A nanobody against a Flavobacteriales plasmid stabilization protein

The surface this nanobody covers on its target, a plasmid stabilization protein from Flavobacteriales, consists of an N-terminal strand and the helices that follow it, with hydrophobic side chains in the middle and charged ones around the rim. Every structure and binding outcome here is computed, and none is measured.

Target sequence: MKVIYSKNALITLHEIIEFLEYRWTEKEIQNLNNDLEKLIESLRDKIISYPKIDSKANLRFAFIGKKQIKVFFETHNDSVEILLFWANKKDPKHLKFLLNLK

Starting nanobody: QVQLQESGGGLVQAGGSLRLSCAASGNINSIFIMGWYRQAPGKERELVASILVGTFKWYADSVKGRFTISRDNAKNTVYLQMNSLKPEDTAVYYCAAIMPSDNDRFDLDDPGNKYWGQGTQVTVSS

Modelled complex:
Amino acid sequence: MKVIYSKNALITLHEIIEFLEYRWTEKEIQNLNNDLEKLIESLRDKIISYPKIDSKANLRFAFIGKKQIKVFFETHNDSVEILLFWANKKDPKHLKFLLNLK
Amino acid sequence: QVQLQESGGGLVQAGGSLRLSCAASGNINSIFIMGWYRQAPGKERELVASILVGTFKWYADSVKGRFTISRDNAKNTVYLQMNSLKPEDTAVYYCAAIMPSDNDRFDLDDPGNKYWGQGTQVTVSS
């Protein structure tokens, strides 16, 4: 199973980490990294099913960071594409735009 | 345009330690991931460790617990601390940087679309 990151995923992850460096300890940020690694391994293994988003059949999400961050991804036969990292307090209109929903 | 220069390779006995350094210069203001790859004779280049924003780190299973990647943003330098070295760690180690581009997709395991250093030899004797 190949895991691919979109440009928006790298940008949004970078923005989240910059925000958290002022608010979370290094250990809490490392735990967030561990959450992401576990998510990636579960996606490679195809053991865990993640919630679909109604507007796209392949679009799914998972939580990391004590459910404060959503990771949006698309599943394909041979790959998973990580599309976006999203802090729950951010603007939902912008989220819909970045996910190209509708 | 990013230039990468590795240093710190050499000959070391099994169980020993080495610290690799990779200094980045040029247009480094872009959001990117830096990493270490290695290539043993007759094998494909493989990811060893990568780091995003000085905090998010990924390691190959074969090096977890023995190797540590870190980044000093003030010096634009990435380090690979290699402890408990084994003969199977013998390889040329390459520093790499992945830059955002017009392409919207990045595979961290694929060496394509990366800036590479020239490599530094690490040899671990038994």

Numbering runs sequentially along each chain, without an antibody scheme. At the outset, the binder's CDR2 lies against the helices, while its CDR3 pairs with the strand and forms salt bridges to the target's Lys2, Arg44 and Glu81. Each candidate is built on the best design so far, the incumbent, and compared with it.

The first candidate, V53L in CDR2 with D104R in CDR3, is predicted to lose affinity. The binder's Val53 rests against the target's His14 and Ile17, and its Asp104 shares a backbone hydrogen bond with the target's Lys7. The variant has no reliable pose. Leucine may crowd the helix, or arginine may repel Lys7.

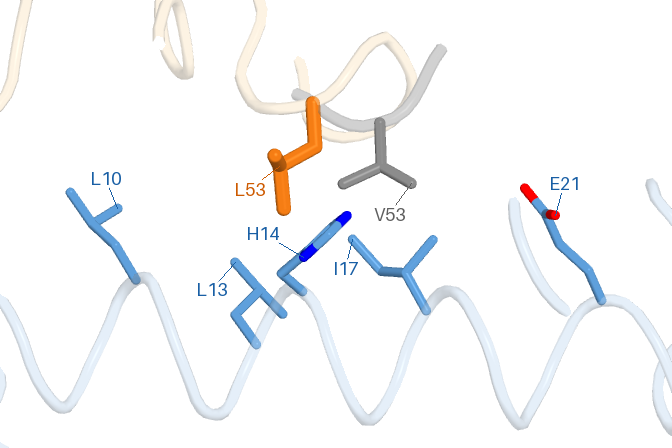
V53L near the target's Leu13, His14 and Ile17, with the old side chain gray, the new one orange and target residues blue. The close-ups each come from a single predicted structure, whose polar contacts are dashed; a bond that most other predictions lack is treated as absent in the text.

Predicted affinity following F56I, in CDR2, turns out far higher. The phenylalanine spans the target's Leu13, Ile17, Leu32, Asn33 and Leu36, whereas isoleucine meets Tyr5, Leu13 and Leu36. Some contacts elsewhere lapse, but the binder's Leu52 and Pro100 reach target Leu10, and its Asp104 forms a salt bridge with Lys7. A smaller hydrophobe probably lets the loops seat differently. This becomes the incumbent.

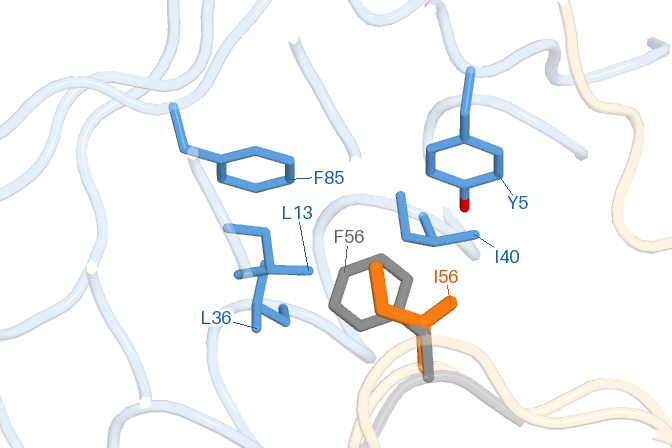
F56I near the target's Tyr5, Leu13 and Leu36, with the old binder laid onto the new pose.

Modeled next is L52F, also in CDR2, and it appears to impair binding severely. The leucine nestles against the target's Tyr5 and Leu10, and with phenylalanine no dependable pose emerges. Since both are hydrophobic, the likely problem is a rigid ring in too tight a space.

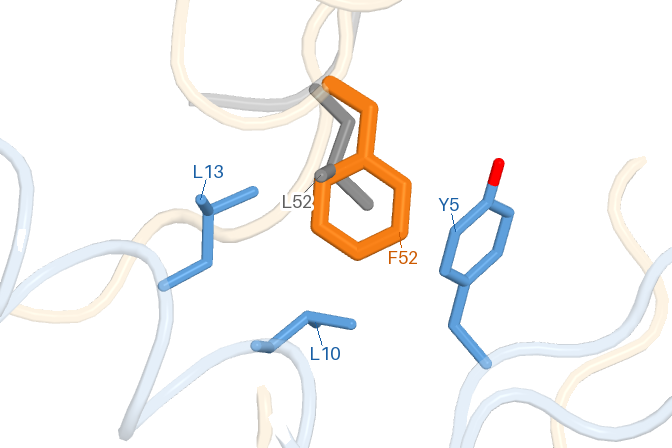
L52F beside the target's Tyr5, Leu10 and Leu13, with the variant laid onto the earlier design's pose.

For W58F in CDR2 with F106V in CDR3, predicted affinity goes up. Tryptophan only grazes the target's Arg44, but phenylalanine lies against Leu36, Glu37 and Ile40. Valine gives up the old ring's packing along target Tyr5, Ser6, Lys7 and Leu10 while keeping the backbone hydrogen bond to Tyr5. The binder's Ile56 shifts toward target Ile17 and Asn33. Neither swap can take the credit alone, and both carry forward.

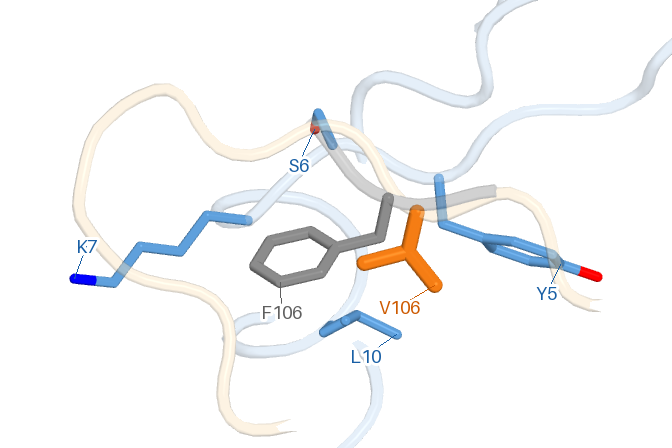
F106V alongside the target's Tyr5, Ser6, Lys7 and Leu10.

Computationally, the binder carrying I31L in CDR1 and K57T in CDR2 compares unfavorably with the incumbent. Leu31 reaches the target's Ile11 and His14, where isoleucine made no lasting contact, and Thr57 adds a hydrogen bond to target Asn33 while retaining the backbone one. However, the binder's Phe32 comes away from Leu10 and Ile11, a loss that may outweigh those gains.

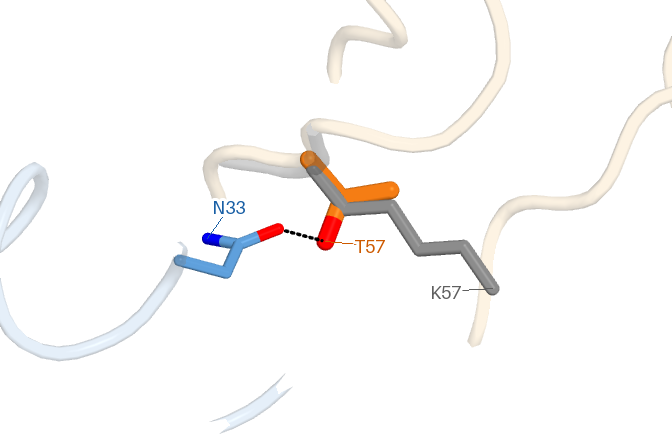
K57T next to the target's Asn33.

As a variant of the incumbent, S101D with D104T is predicted to bind about equally well. Both CDR3 positions only skim the target around Lys7, before and after. Moving the negative charge along the loop seems to matter little when neither side chain is firmly engaged.

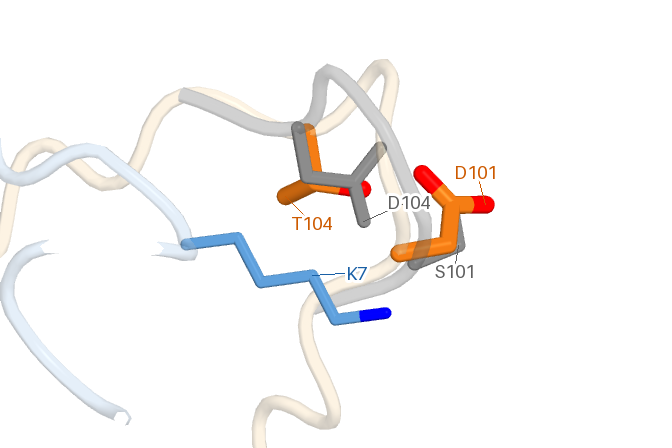
D104T and S101D near the target's Lys7.

The Y59W variant is expected to lose affinity. Tyrosine and tryptophan alike just brush the target's Glu37 from CDR2, so the contacts do not explain the decline.

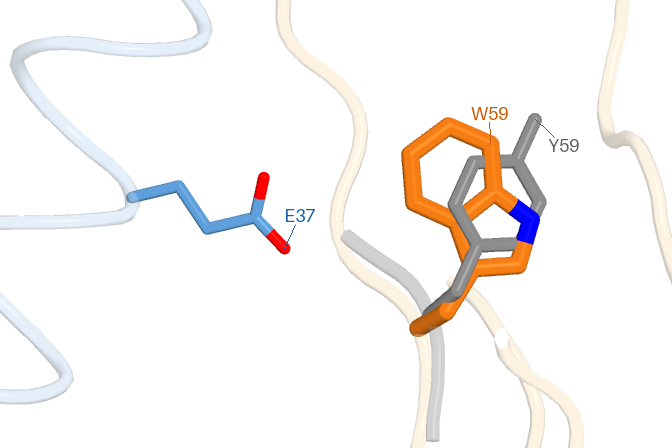
Y59W beside the target's Glu37.

Modeled affinity after I56T and V106Y turns out far lower. The binder's Ile56 sits against target Ile17 and Asn33, and its Val106 pairs with the backbone of Tyr5, but the variant cannot be placed with confidence. Threonine may be too polar for the helical face. Tyrosine could also interfere, although the earlier phenylalanine at 106 shows that a ring can fit there.

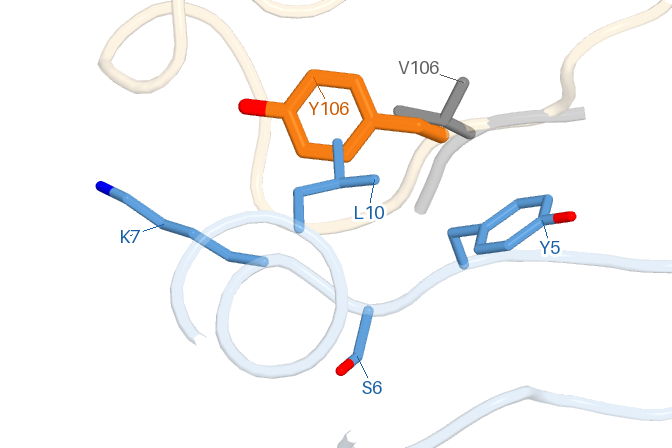
V106Y by the target's Tyr5, Ser6, Lys7 and Leu10.

Next comes S101R with D102Y in CDR3, which appears to leave modeled binding about where it was. Arginine, like serine, hardly meets the target's Lys7. Tyrosine forfeits the salt bridge from Asp102 to that lysine and finds no steady partner, suggesting that this ion pair is dispensable.

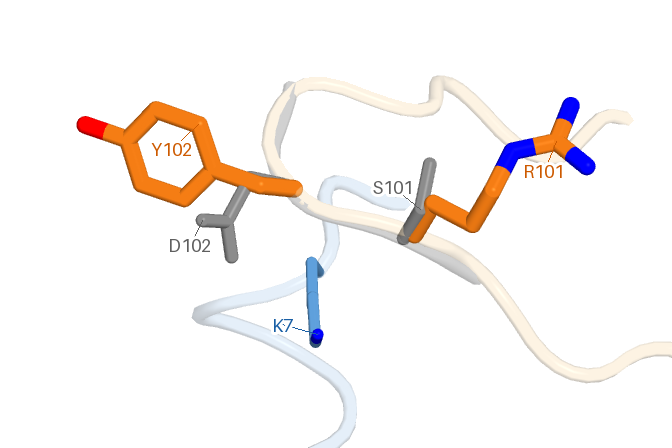
S101R and D102Y near the target's Lys7.

With V53N and P100T, predicted affinity falls steeply. Valine touches the target's Leu13, His14 and Ile17; asparagine keeps the latter two and hydrogen bonds to His14. In CDR3, threonine largely loses proline's contact with target Lys7. The binder's Ile33, Leu52 and Phe58 also part from Leu10, Tyr5 and Ile40, respectively. A polar amide among hydrophobes, or a loop loosened without its proline, could be responsible.

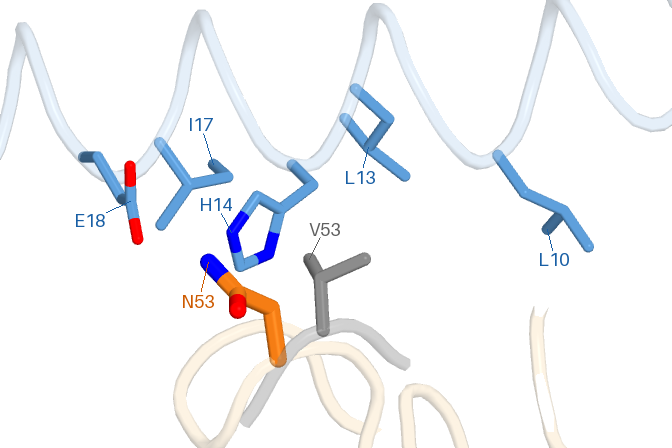
V53N near the target's Leu13, His14 and Ile17.

In the calculations, the binder carrying F32Y in CDR1 binds comparably to the incumbent. Tyrosine preserves phenylalanine's contacts with the target's Leu10 and Ile11 and extends to His14. The hydroxyl seems to be tolerated without adding much, and phenylalanine stays.

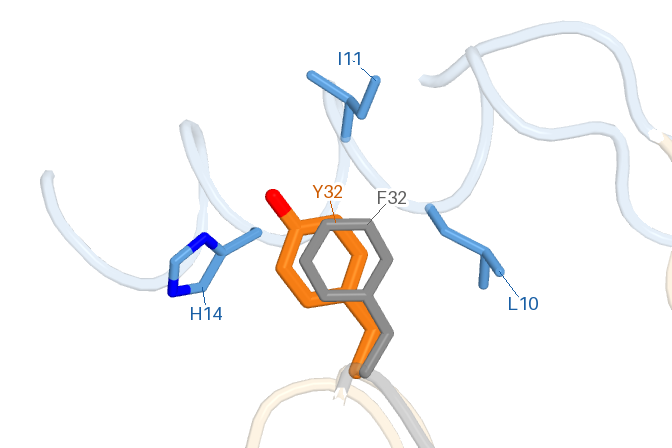
F32Y against the target's Leu10, Ile11 and His14.

The candidate with T55M and F58I, both in CDR2, is a weaker binder by prediction. Methionine keeps threonine's contact with the target's Ile17 and adds Ile29. Isoleucine, though, abandons Leu36, Glu37 and Ile40 and only grazes Tyr5, while the binder's Pro100 loses Lys7. Uncovering the patch beneath the ring is the more plausible cost.

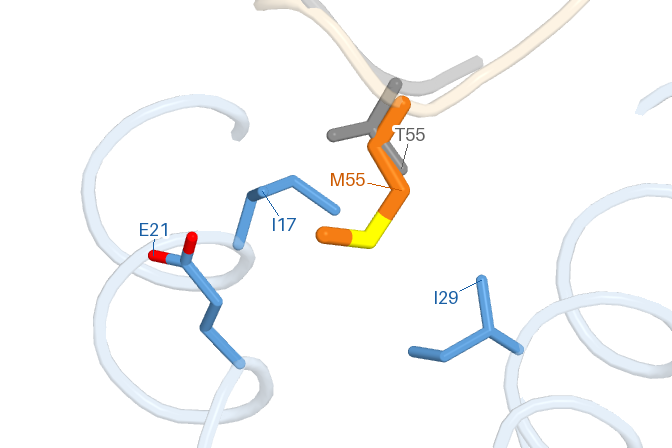
T55M near the target's Ile17, Glu21 and Ile29.

The variant combining V53A and T55R is predicted to gain affinity. Alanine lets go of the target's Leu13 but still meets His14 and Ile17. Where threonine reached just Ile17, arginine lays its aliphatic stem along Ile17 and Ile29 and forms salt bridges with Glu21 and Glu26. That suits a hydrophobic patch with an acidic rim, though the alanine may contribute too. The pair becomes the incumbent.

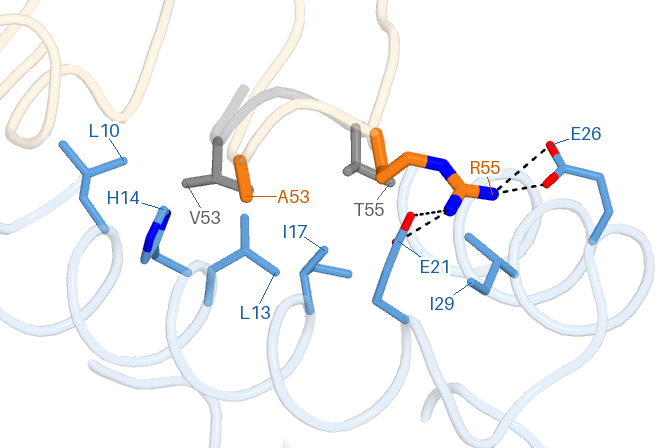
T55R and V53A among the target's His14, Ile17, Glu21, Glu26 and Ile29.

Computed affinity following S101K is essentially unchanged, and serine stays. Lysine makes the same glancing contact with the target's Lys7. As with aspartate and arginine earlier, this position seems too peripheral for its charge to count.

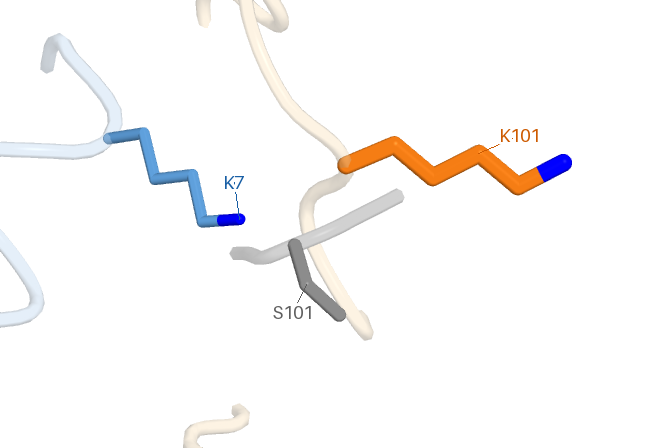
S101K near the target's Lys7.

The swap modeled now is F32M, and it appears to leave binding much the same. Phenylalanine in this incumbent covers the target's Leu10, Ile11 and His14, and methionine retains the first two. Hydrophobic cover seems to suffice without a ring. The incumbent stands.

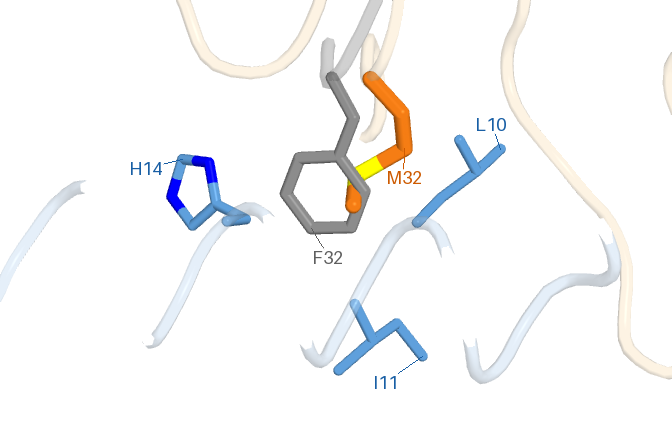
F32M against the target's Leu10, Ile11 and His14.

For R55D with R105G in CDR3, predicted affinity goes down. Aspartate loses the salt bridges to the target's Glu21 and Glu26, along with the packing on Ile17 and Ile29, and only brushes Asn33. Glycine gives up the salt bridge to target Glu81, and the backbone bond between binder Asp104 and target Lys7 also disappears. Both swaps remove a positive charge facing acidic residues, so either could account for the loss.

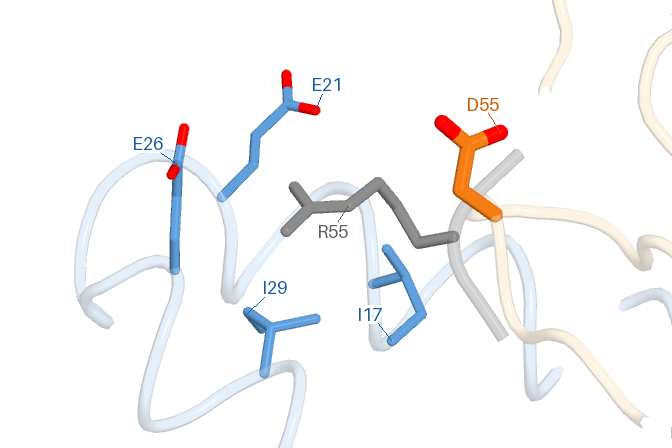
R55D near the target's Ile17, Glu21, Glu26 and Ile29.

The best design overall carries V53A, T55R, F56I, W58F and F106V. It is predicted to bind far better than the starting nanobody, through a confidently modeled interface.

Final nanobody: QVQLQESGGGLVQAGGSLRLSCAASGNINSIFIMGWYRQAPGKERELVASILAGRIKFYADSVKGRFTISRDNAKNTVYLQMNSLKPEDTAVYYCAAIMPSDNDRVDLDDPGNKYWGQGTQVTVSS

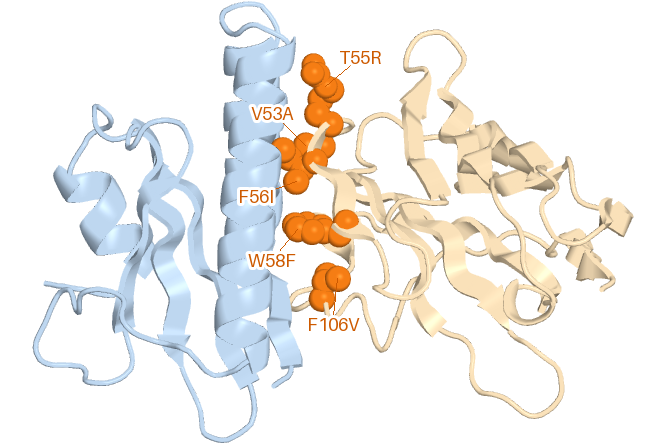
The whole final complex, with the target pale blue, the binder pale orange and side chains that differ from the start as orange spheres.

On this target, the predictions favor closely fitted hydrophobes in CDR2: leucine at 52 against Tyr5 and Leu13, a small nonpolar residue at 53 against His14 and Ile17, isoleucine at 56, and phenylalanine at 58 over Leu36 and Ile40. In CDR1, position 32 covers the target's Leu10 and Ile11 about equally well with phenylalanine, tyrosine or methionine. CDR3 holds the strand through the backbone of position 106, where valine suffices, with Pro100 beside the target's Lys7 and Leu10.

Around the rim, the favored design matches charges: the binder's Arg55 with Glu21 and Glu26, Arg105 with Glu81, Asp107 with Lys2, and Asp109 with Arg44, though the last two are never varied. Position 101 is permissive, and 102 can do without its salt bridge. The models argue most directly against phenylalanine at 52 or 56 and tryptophan at 59. With less certainty, because the swaps come in pairs, they also discourage polar residues at 53 and 56, losing the ring at 58 or the proline at 100, and removing the arginines that face the target's glutamates.